The surface that this binder covers is built from helices, strands and loops, and it mixes two characters. Part of it is oily, with phenylalanine, leucine, isoleucine and cysteine side chains on show; the rest is polar, with several arginines. It belongs to a bacterial acetyltransferase of the family that includes the N-acetylases of ribosomal proteins, enzymes that transfer an acetyl group from acetyl-CoA. The binder is a nanobody, a single antibody domain that reaches its target mainly through three loops, CDR1 to CDR3. The structures and the binding outcomes described here were all computed; none was measured.

Target sequence: MFKIETNRLWLRDFQPSDVQSYVRFTANPDYQKYYSEEDCRREKSEFLANQFVVQARDVPRRKYQLAIIEKSSDQLIGTCGIRAENDNHASMGFGIAVEYQGIGYAFEAARSMICFGFQALGVYRIYAETLAANHSAVGLCERLGMHKEEHLIEHRFFKGCWWDTVVYALKRNE
Starting binder sequence: DVQLQASGGGSVQAGGSLRLSCVASQNVSDFFLTGWYRQVPGSQRERVALIITTLPMYAGSVEGRFTISRDNAKNSIYLQMNNLKPEDSAVYYCRAVDERDYWGQGTQVTVSS

In silico complex, binder last:
Amino acid sequence: MFKIETNRLWLRDFQPSDVQSYVRFTANPDYQKYYSEEDCRREKSEFLANQFVVQARDVPRRKYQLAIIEKSSDQLIGTCGIRAENDNHASMGFGIAVEYQGIGYAFEAARSMICFGFQALGVYRIYAETLAANHSAVGLCERLGMHKEEHLIEHRFFKGCWWDTVVYALKRNE
Amino acid sequence: DVQLQASGGGSVQAGGSLRLSCVASQNVSDFFLTGWYRQVPGSQRERVALIITTLPMYAGSVEGRFTISRDNAKNSIYLQMNNLKPEDSAVYYCRAVDERDYWGQGTQVTVSS
């Protein structure tokens, strides 16, 4: 089993036993605030969690879609991922269950994933996409030292609104 | 509590060089991110050069002219600025990030044409 240790967390492969916990925390309406109606469906969350389990077995492995486990409680509290692409770029993403937000877990997980991407996967660019309105995610990207590369005006439509997408990135010098 | 003390700013003619220093109150290798940002009045602070863990990263506008380094024995982060241009004129702030986000007080760099 692949895993990364942080001060308060284990970042480890998803297991079949994690699927229902993932479905549960992604069903919270406050968690779903910045997701489309289609992405919030229970069936979609269940499908994604099962894909995370399957992807951990890929050879060669390019996708690290990990469970975030709080050491003190042994509870699944979120997910974080880094996904290598053909041109030595990687996308990064994370989600923290609502009751565990605001206490630095996302930063703790994300800094470890950034280090893993550059040092172990050897990518030269790590990027994250989020909505401009998601100020917590934007603030996290800036705290991680990422810079805004793109701002896509009225890029997505869901929940009766147009949403801007921002792309943040870290690049090694060439 | 971490304190960052920036120094080394000054006035220089275009084409000149300056070296900025930032002294931290603890070992600089303890931070996830250390580096330099700059700000002109009325604008947002912008990234200049960072070290993330051990990997240096530069803004495109300074690549090839500026070099970031650190000296763990002196708890210091340096920015060597060569071939300075008037558009490099700004207040330069050092930054360090671990569980918390720390900023130095800034040092003024002024490049005359």

Binder residues were numbered sequentially along the chain shown, not by an antibody scheme. In the starting model, Phe32 in CDR1 packed against the target's Phe107, Arg111, Ile114 and Leu144. From CDR2, Ile52 lay on Leu170, Leu55 on Phe118, and Met57 on Phe118, Leu170 and Lys171. From CDR3, Val97 covered Phe107, the side chain of Arg95 hydrogen-bonded to the backbone of Glu142, and the backbones of Asp98 and Glu99 hydrogen-bonded to Arg143. Each mutant below was compared with the running best, which at first was this starting design.

The first substitution was Y58T, in CDR2. Tyr58 packed on the target's Asn173 and also hydrogen-bonded to it through its own backbone. In this binder, Y58T was predicted to reduce binding, so Tyr58 stayed. The new contacts could not be placed with confidence. A likely reason is size: threonine is much smaller than tyrosine and has no ring to lay against Asn173.

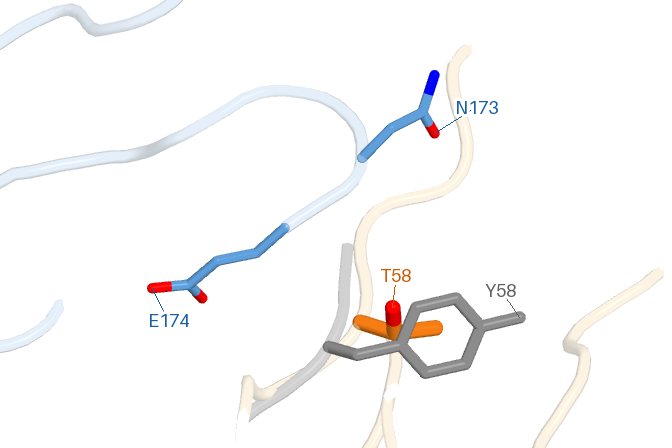
Close-up of Y58T, with the old side chain in gray, the new one in orange, and the target's Asn173 and Glu174 in blue. These views use one predicted model apiece and draw its polar contacts as dashes; the description keeps to bonds found in a majority of the models.

The next mutant changed the same residue, with the same contacts at stake, to a larger oily side chain: Y58L. Carrying Y58L, the binder was predicted to bind worse than the running best, and the substitution was dropped. Again the model gave no reliable position for the new side chain. Leucine restores bulk but not aromaticity, which suggests that the flat ring mattered here.

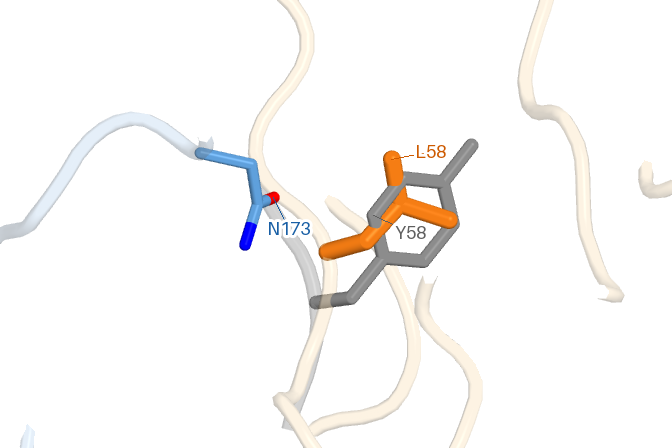
Close-up of Y58L beside the target's Asn173.

I52L came next, also in CDR2, where Ile52 packed on the target's Leu170. With I52L made, the binder was expected to bind the target worse, and Ile52 was kept. Leucine's contacts were left unresolved. The two side chains are equally oily and equal in size, so the difference probably lay in shape, since they branch at different points.

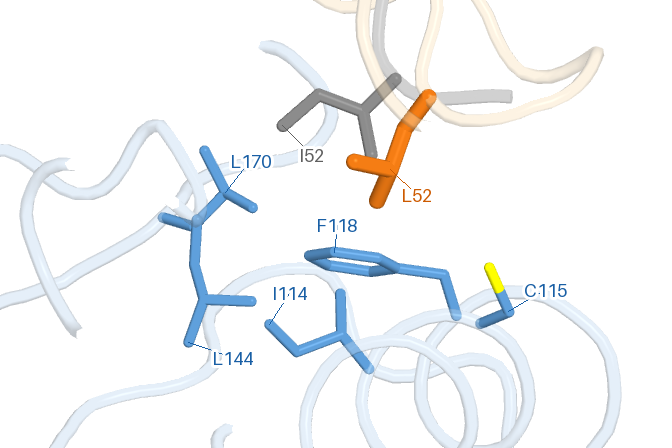
Close-up of I52L, with the target's Ile114, Cys115, Phe118, Leu144 and Leu170.

Two substitutions were then made together: L55D in CDR2 and V97E in CDR3. Leu55 packed on the target's Phe118, and Val97 on its Phe107. With L55D and V97E in place, binding of this binder to the target would probably be compromised; neither was carried forward. No dependable contacts were modelled for either new residue. Both changes put a negative charge where an oily side chain had met a phenylalanine, a plausible cost, but the pair cannot show which one did the harm.

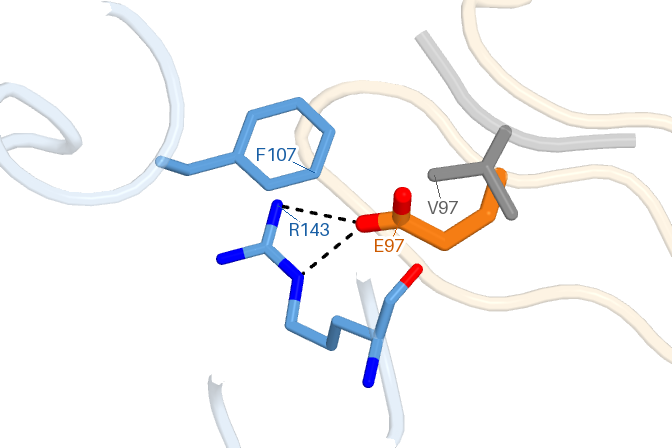
Close-up of V97E, with the target's Phe107 and Arg143.

The following mutant was F32W, in CDR1. Phe32 packed on the target's Phe107, Arg111, Ile114 and Leu144. The F32W variant showed better predicted binding and became the running best. Trp32 kept all four contacts, added Cys115, and hydrogen-bonded through its side chain to the backbone of Leu144. Elsewhere, the binder's Glu99 gained a salt bridge with the target's Arg111, while Thr53 lost its packing on Cys115. Tryptophan is larger than phenylalanine and can hydrogen-bond, which probably explains the gain.

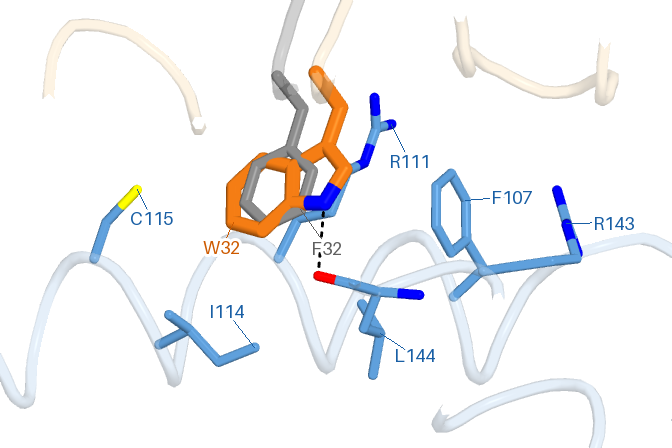
Close-up of F32W, with the target's Phe107, Arg111, Ile114, Cys115, Arg143 and Leu144.

D101L followed, in CDR3. Asp101 made only slight contact with the target's Arg143. When the binder underwent D101L, its complex with the target was predicted to form far less readily, and Asp101 was retained. Where Leu101 would sit was uncertain. Losing a negative charge near an arginine may have contributed, though so slight a contact does not fully explain so large a drop.

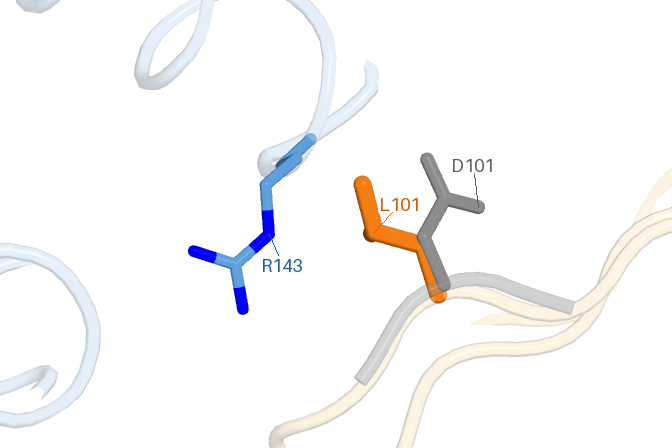
Close-up of D101L, laid onto the earlier design's pose, with the target's Arg143.

D101G tested the same position, and the same light touch on Arg143, with no side chain at all. In this binder, D101G was predicted to reduce binding by a large margin, and it too was set aside. The glycine's surroundings were not modelled reliably. Leucine and glycine differ greatly in size but both lack the charge, so the charge remains the simplest candidate.

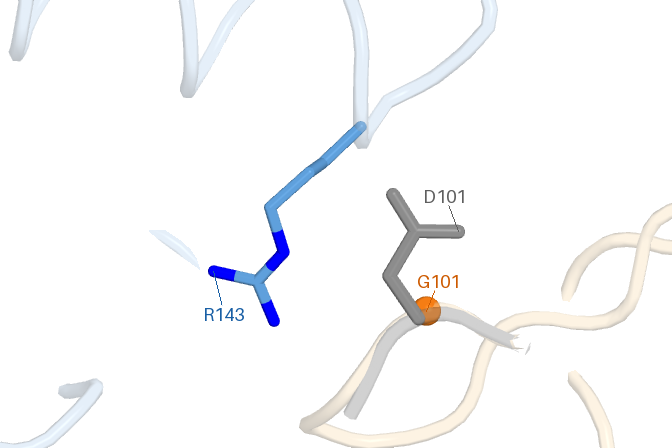
Close-up of D101G, laid onto the earlier design's pose, with the target's Arg143.

The next mutant combined R95M with D101L, both in CDR3. The side chain of Arg95 hydrogen-bonded to the backbone of the target's Glu142; Asp101 just reached Arg143. Carrying R95M and D101L, the binder was predicted to bind far worse than the running best, which stayed unchanged. Neither new side chain had a trustworthy placement. Methionine cannot replace arginine's hydrogen bond, but D101L alone had already looked very harmful, so the share due to R95M is unknown.

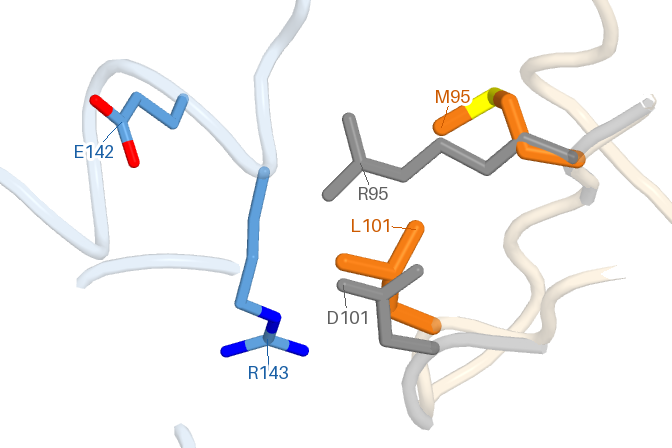
Close-up of R95M and D101L, laid onto the earlier design's pose, with the target's Glu142 and Arg143.

L55M returned to CDR2. In the running best, Leu55 packed on the target's Phe118 and Arg172. With L55M made, the binder was expected to bind the target better, and the substitution was carried forward. Met55 still packed on Phe118, but the contact with Arg172 was no longer seen. The contacts therefore do not account for the gain; methionine's longer, more flexible chain may have suited this oily spot.

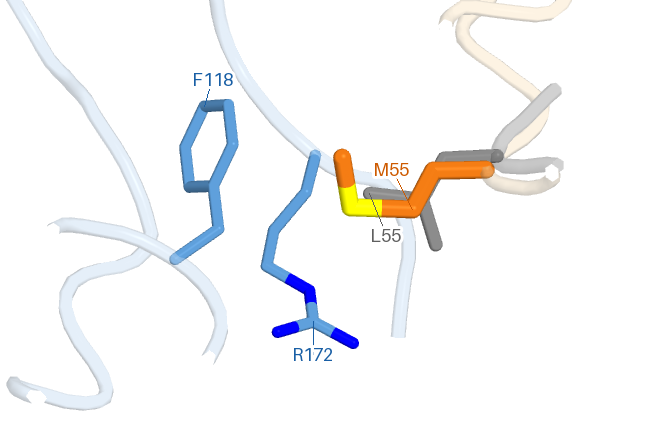
Close-up of L55M, with the target's Phe118 and Arg172.

W32F then reversed the earlier change in CDR1, now with Met55 present. Trp32 packed on the target's Phe107, Arg111, Ile114, Cys115 and Leu144, and its side chain hydrogen-bonded to the backbone of Leu144. With W32F in place, binding of this binder to the target would probably be badly compromised, so Trp32 stayed. Phe32 kept four of the five packing contacts but lost Cys115 and the hydrogen bond, while Thr53 packed on Cys115 again. The smaller ring, without that bond, is the likely cause.

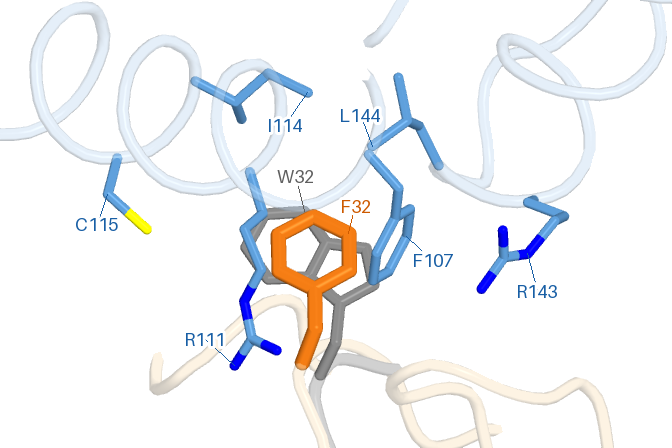
Close-up of W32F, with the target's Phe107, Arg111, Ile114, Cys115, Arg143 and Leu144.

Another pair came next: T53V in CDR2 and V97T in CDR3. Thr53 brushed the target's Cys115, and Val97 packed on Phe107. The T53V and V97T variant showed much poorer predicted binding, and neither change was kept. Val53 still only grazed Cys115, and Thr97 packed on both Phe107 and Arg143, but the binder's Arg47 lost its contact with His147. Threonine is more polar than valine, which may suit Phe107 less well; still, the contacts explain little of the drop, and the two changes were not separated.

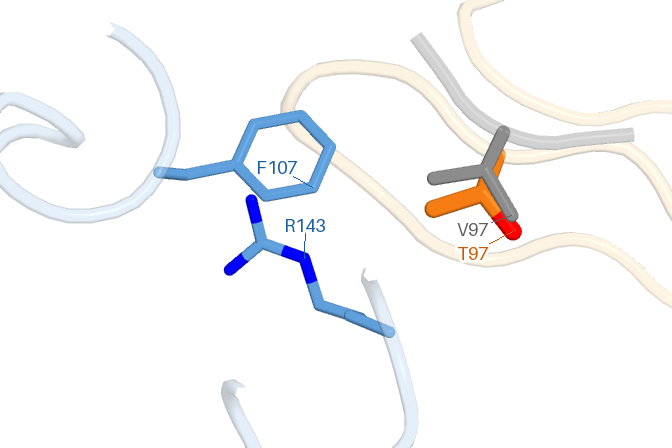
Close-up of V97T, with the target's Phe107 and Arg143.

T53A was then paired with R100G in CDR3. Thr53 lightly met the target's Cys115, and Arg100 lightly met Arg143. When the binder underwent T53A and R100G, its complex with the target was predicted to form more readily, and both were carried forward. Ala53 and Gly100 made the same faint contacts as before. Removing a positive charge close to the target's own arginine may have helped, but the pair leaves the credit undivided.

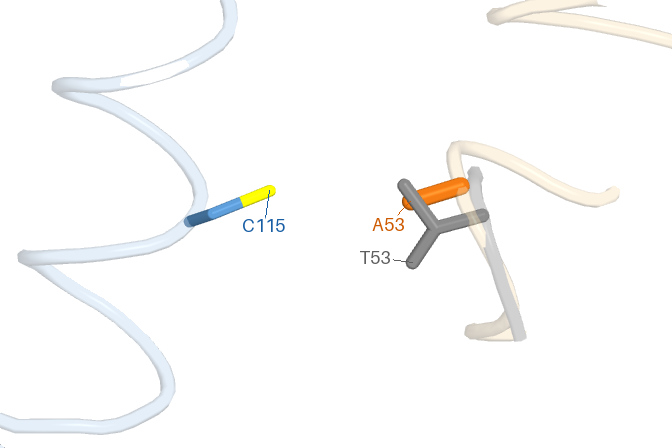
Close-up of T53A, with the target's Cys115.

L33R went back to CDR1. Leu33 lay at the edge of the target's Arg143, Leu144 and Gly145, with little real contact. In this binder, L33R was predicted to reduce binding severely, and Leu33 was kept. Arg33 had no well-defined place in the model. It would bring a positive charge close to Arg143, and this repulsion is a reasonable suspect.

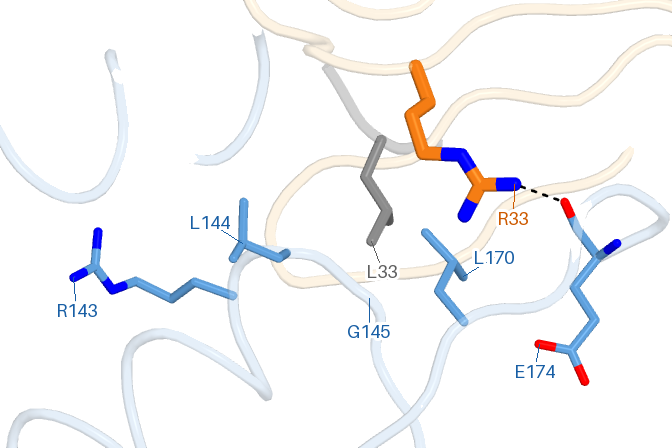
Close-up of L33R, with the target's Arg143, Leu144, Gly145, Leu170 and Glu174.

Y58F revisited CDR2. By this stage Tyr58 had no steady contact with the target in the running best. Carrying Y58F, the binder was predicted to bind about as well as the running best, so the substitution was not adopted. Phe58 packed on Asn173 and hydrogen-bonded to it through its backbone, yet no clear gain followed. Phenylalanine keeps the ring and loses only the hydroxyl, which therefore seems dispensable.

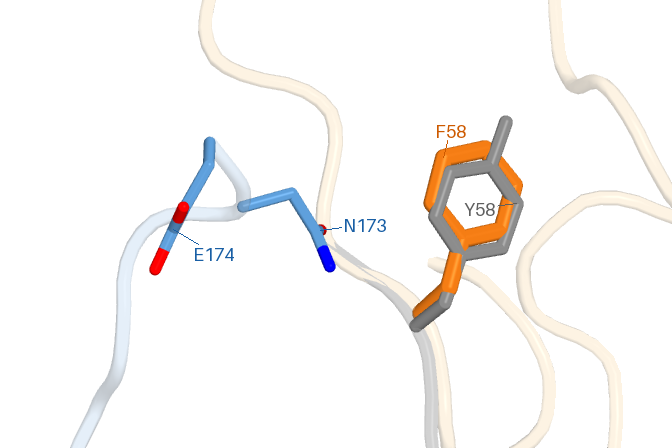
Close-up of Y58F, with the target's Asn173 and Glu174.

W32M replaced the CDR1 tryptophan, with its five packing contacts and its hydrogen bond to Leu144, by a flexible oily chain. With W32M made, the binder was expected to bind the target far worse, and Trp32 remained. The methionine's contacts could not be assigned. It is oily but has neither an aromatic ring nor tryptophan's hydrogen-bonding ability, which fits the loss.

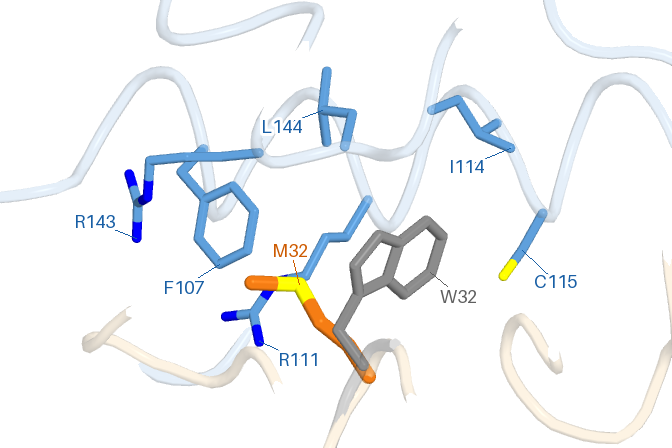
Close-up of W32M, laid onto the earlier design's pose, with the target's Phe107, Arg111, Ile114, Cys115, Arg143 and Leu144.

The overall best was thus the mutant carrying F32W, L55M, T53A and R100G, predicted to bind far better than the starting design.

Final binder sequence: DVQLQASGGGSVQAGGSLRLSCVASQNVSDFWLTGWYRQVPGSQRERVALIIATMPMYAGSVEGRFTISRDNAKNSIYLQMNNLKPEDSAVYYCRAVDEGDYWGQGTQVTVSS

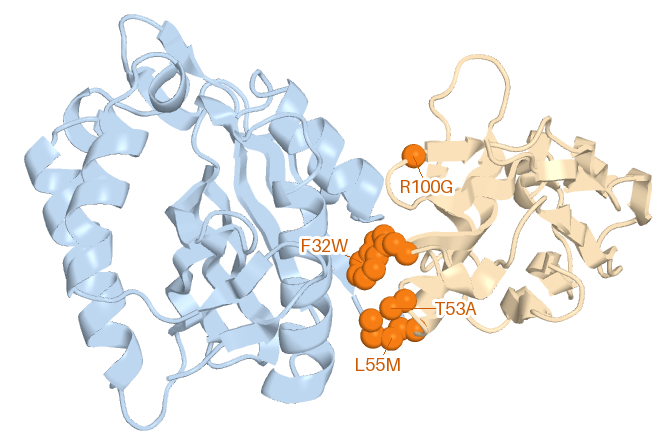
The whole final complex, with the target in pale blue, the binder in pale orange, and the side chains that differ from the start as orange spheres.

What does this target want from a binder? The predictions favor a large aromatic residue at position 32, tryptophan above all, set among Phe107, Arg111, Ile114, Cys115 and Leu144; phenylalanine and methionine both looked worse. In CDR2 they favor oily side chains facing Phe118 and Leu170: methionine over leucine at 55, and isoleucine over leucine at 52. Position 58 appears to want an aromatic ring, with or without the hydroxyl.

Near Arg143, the predictions favor keeping Asp101 and avoiding added positive charge, as at position 33. Glu99, in the final model, formed a salt bridge with Arg111 and a backbone hydrogen bond to Arg143, though it was never varied. Some lessons stay tentative because changes came in pairs: valine at 97 seems preferable to glutamate or threonine, acid at 55 looks unwise, alanine at 53 and glycine at 100 worked as a pair, and the worth of Arg95 was never tested alone.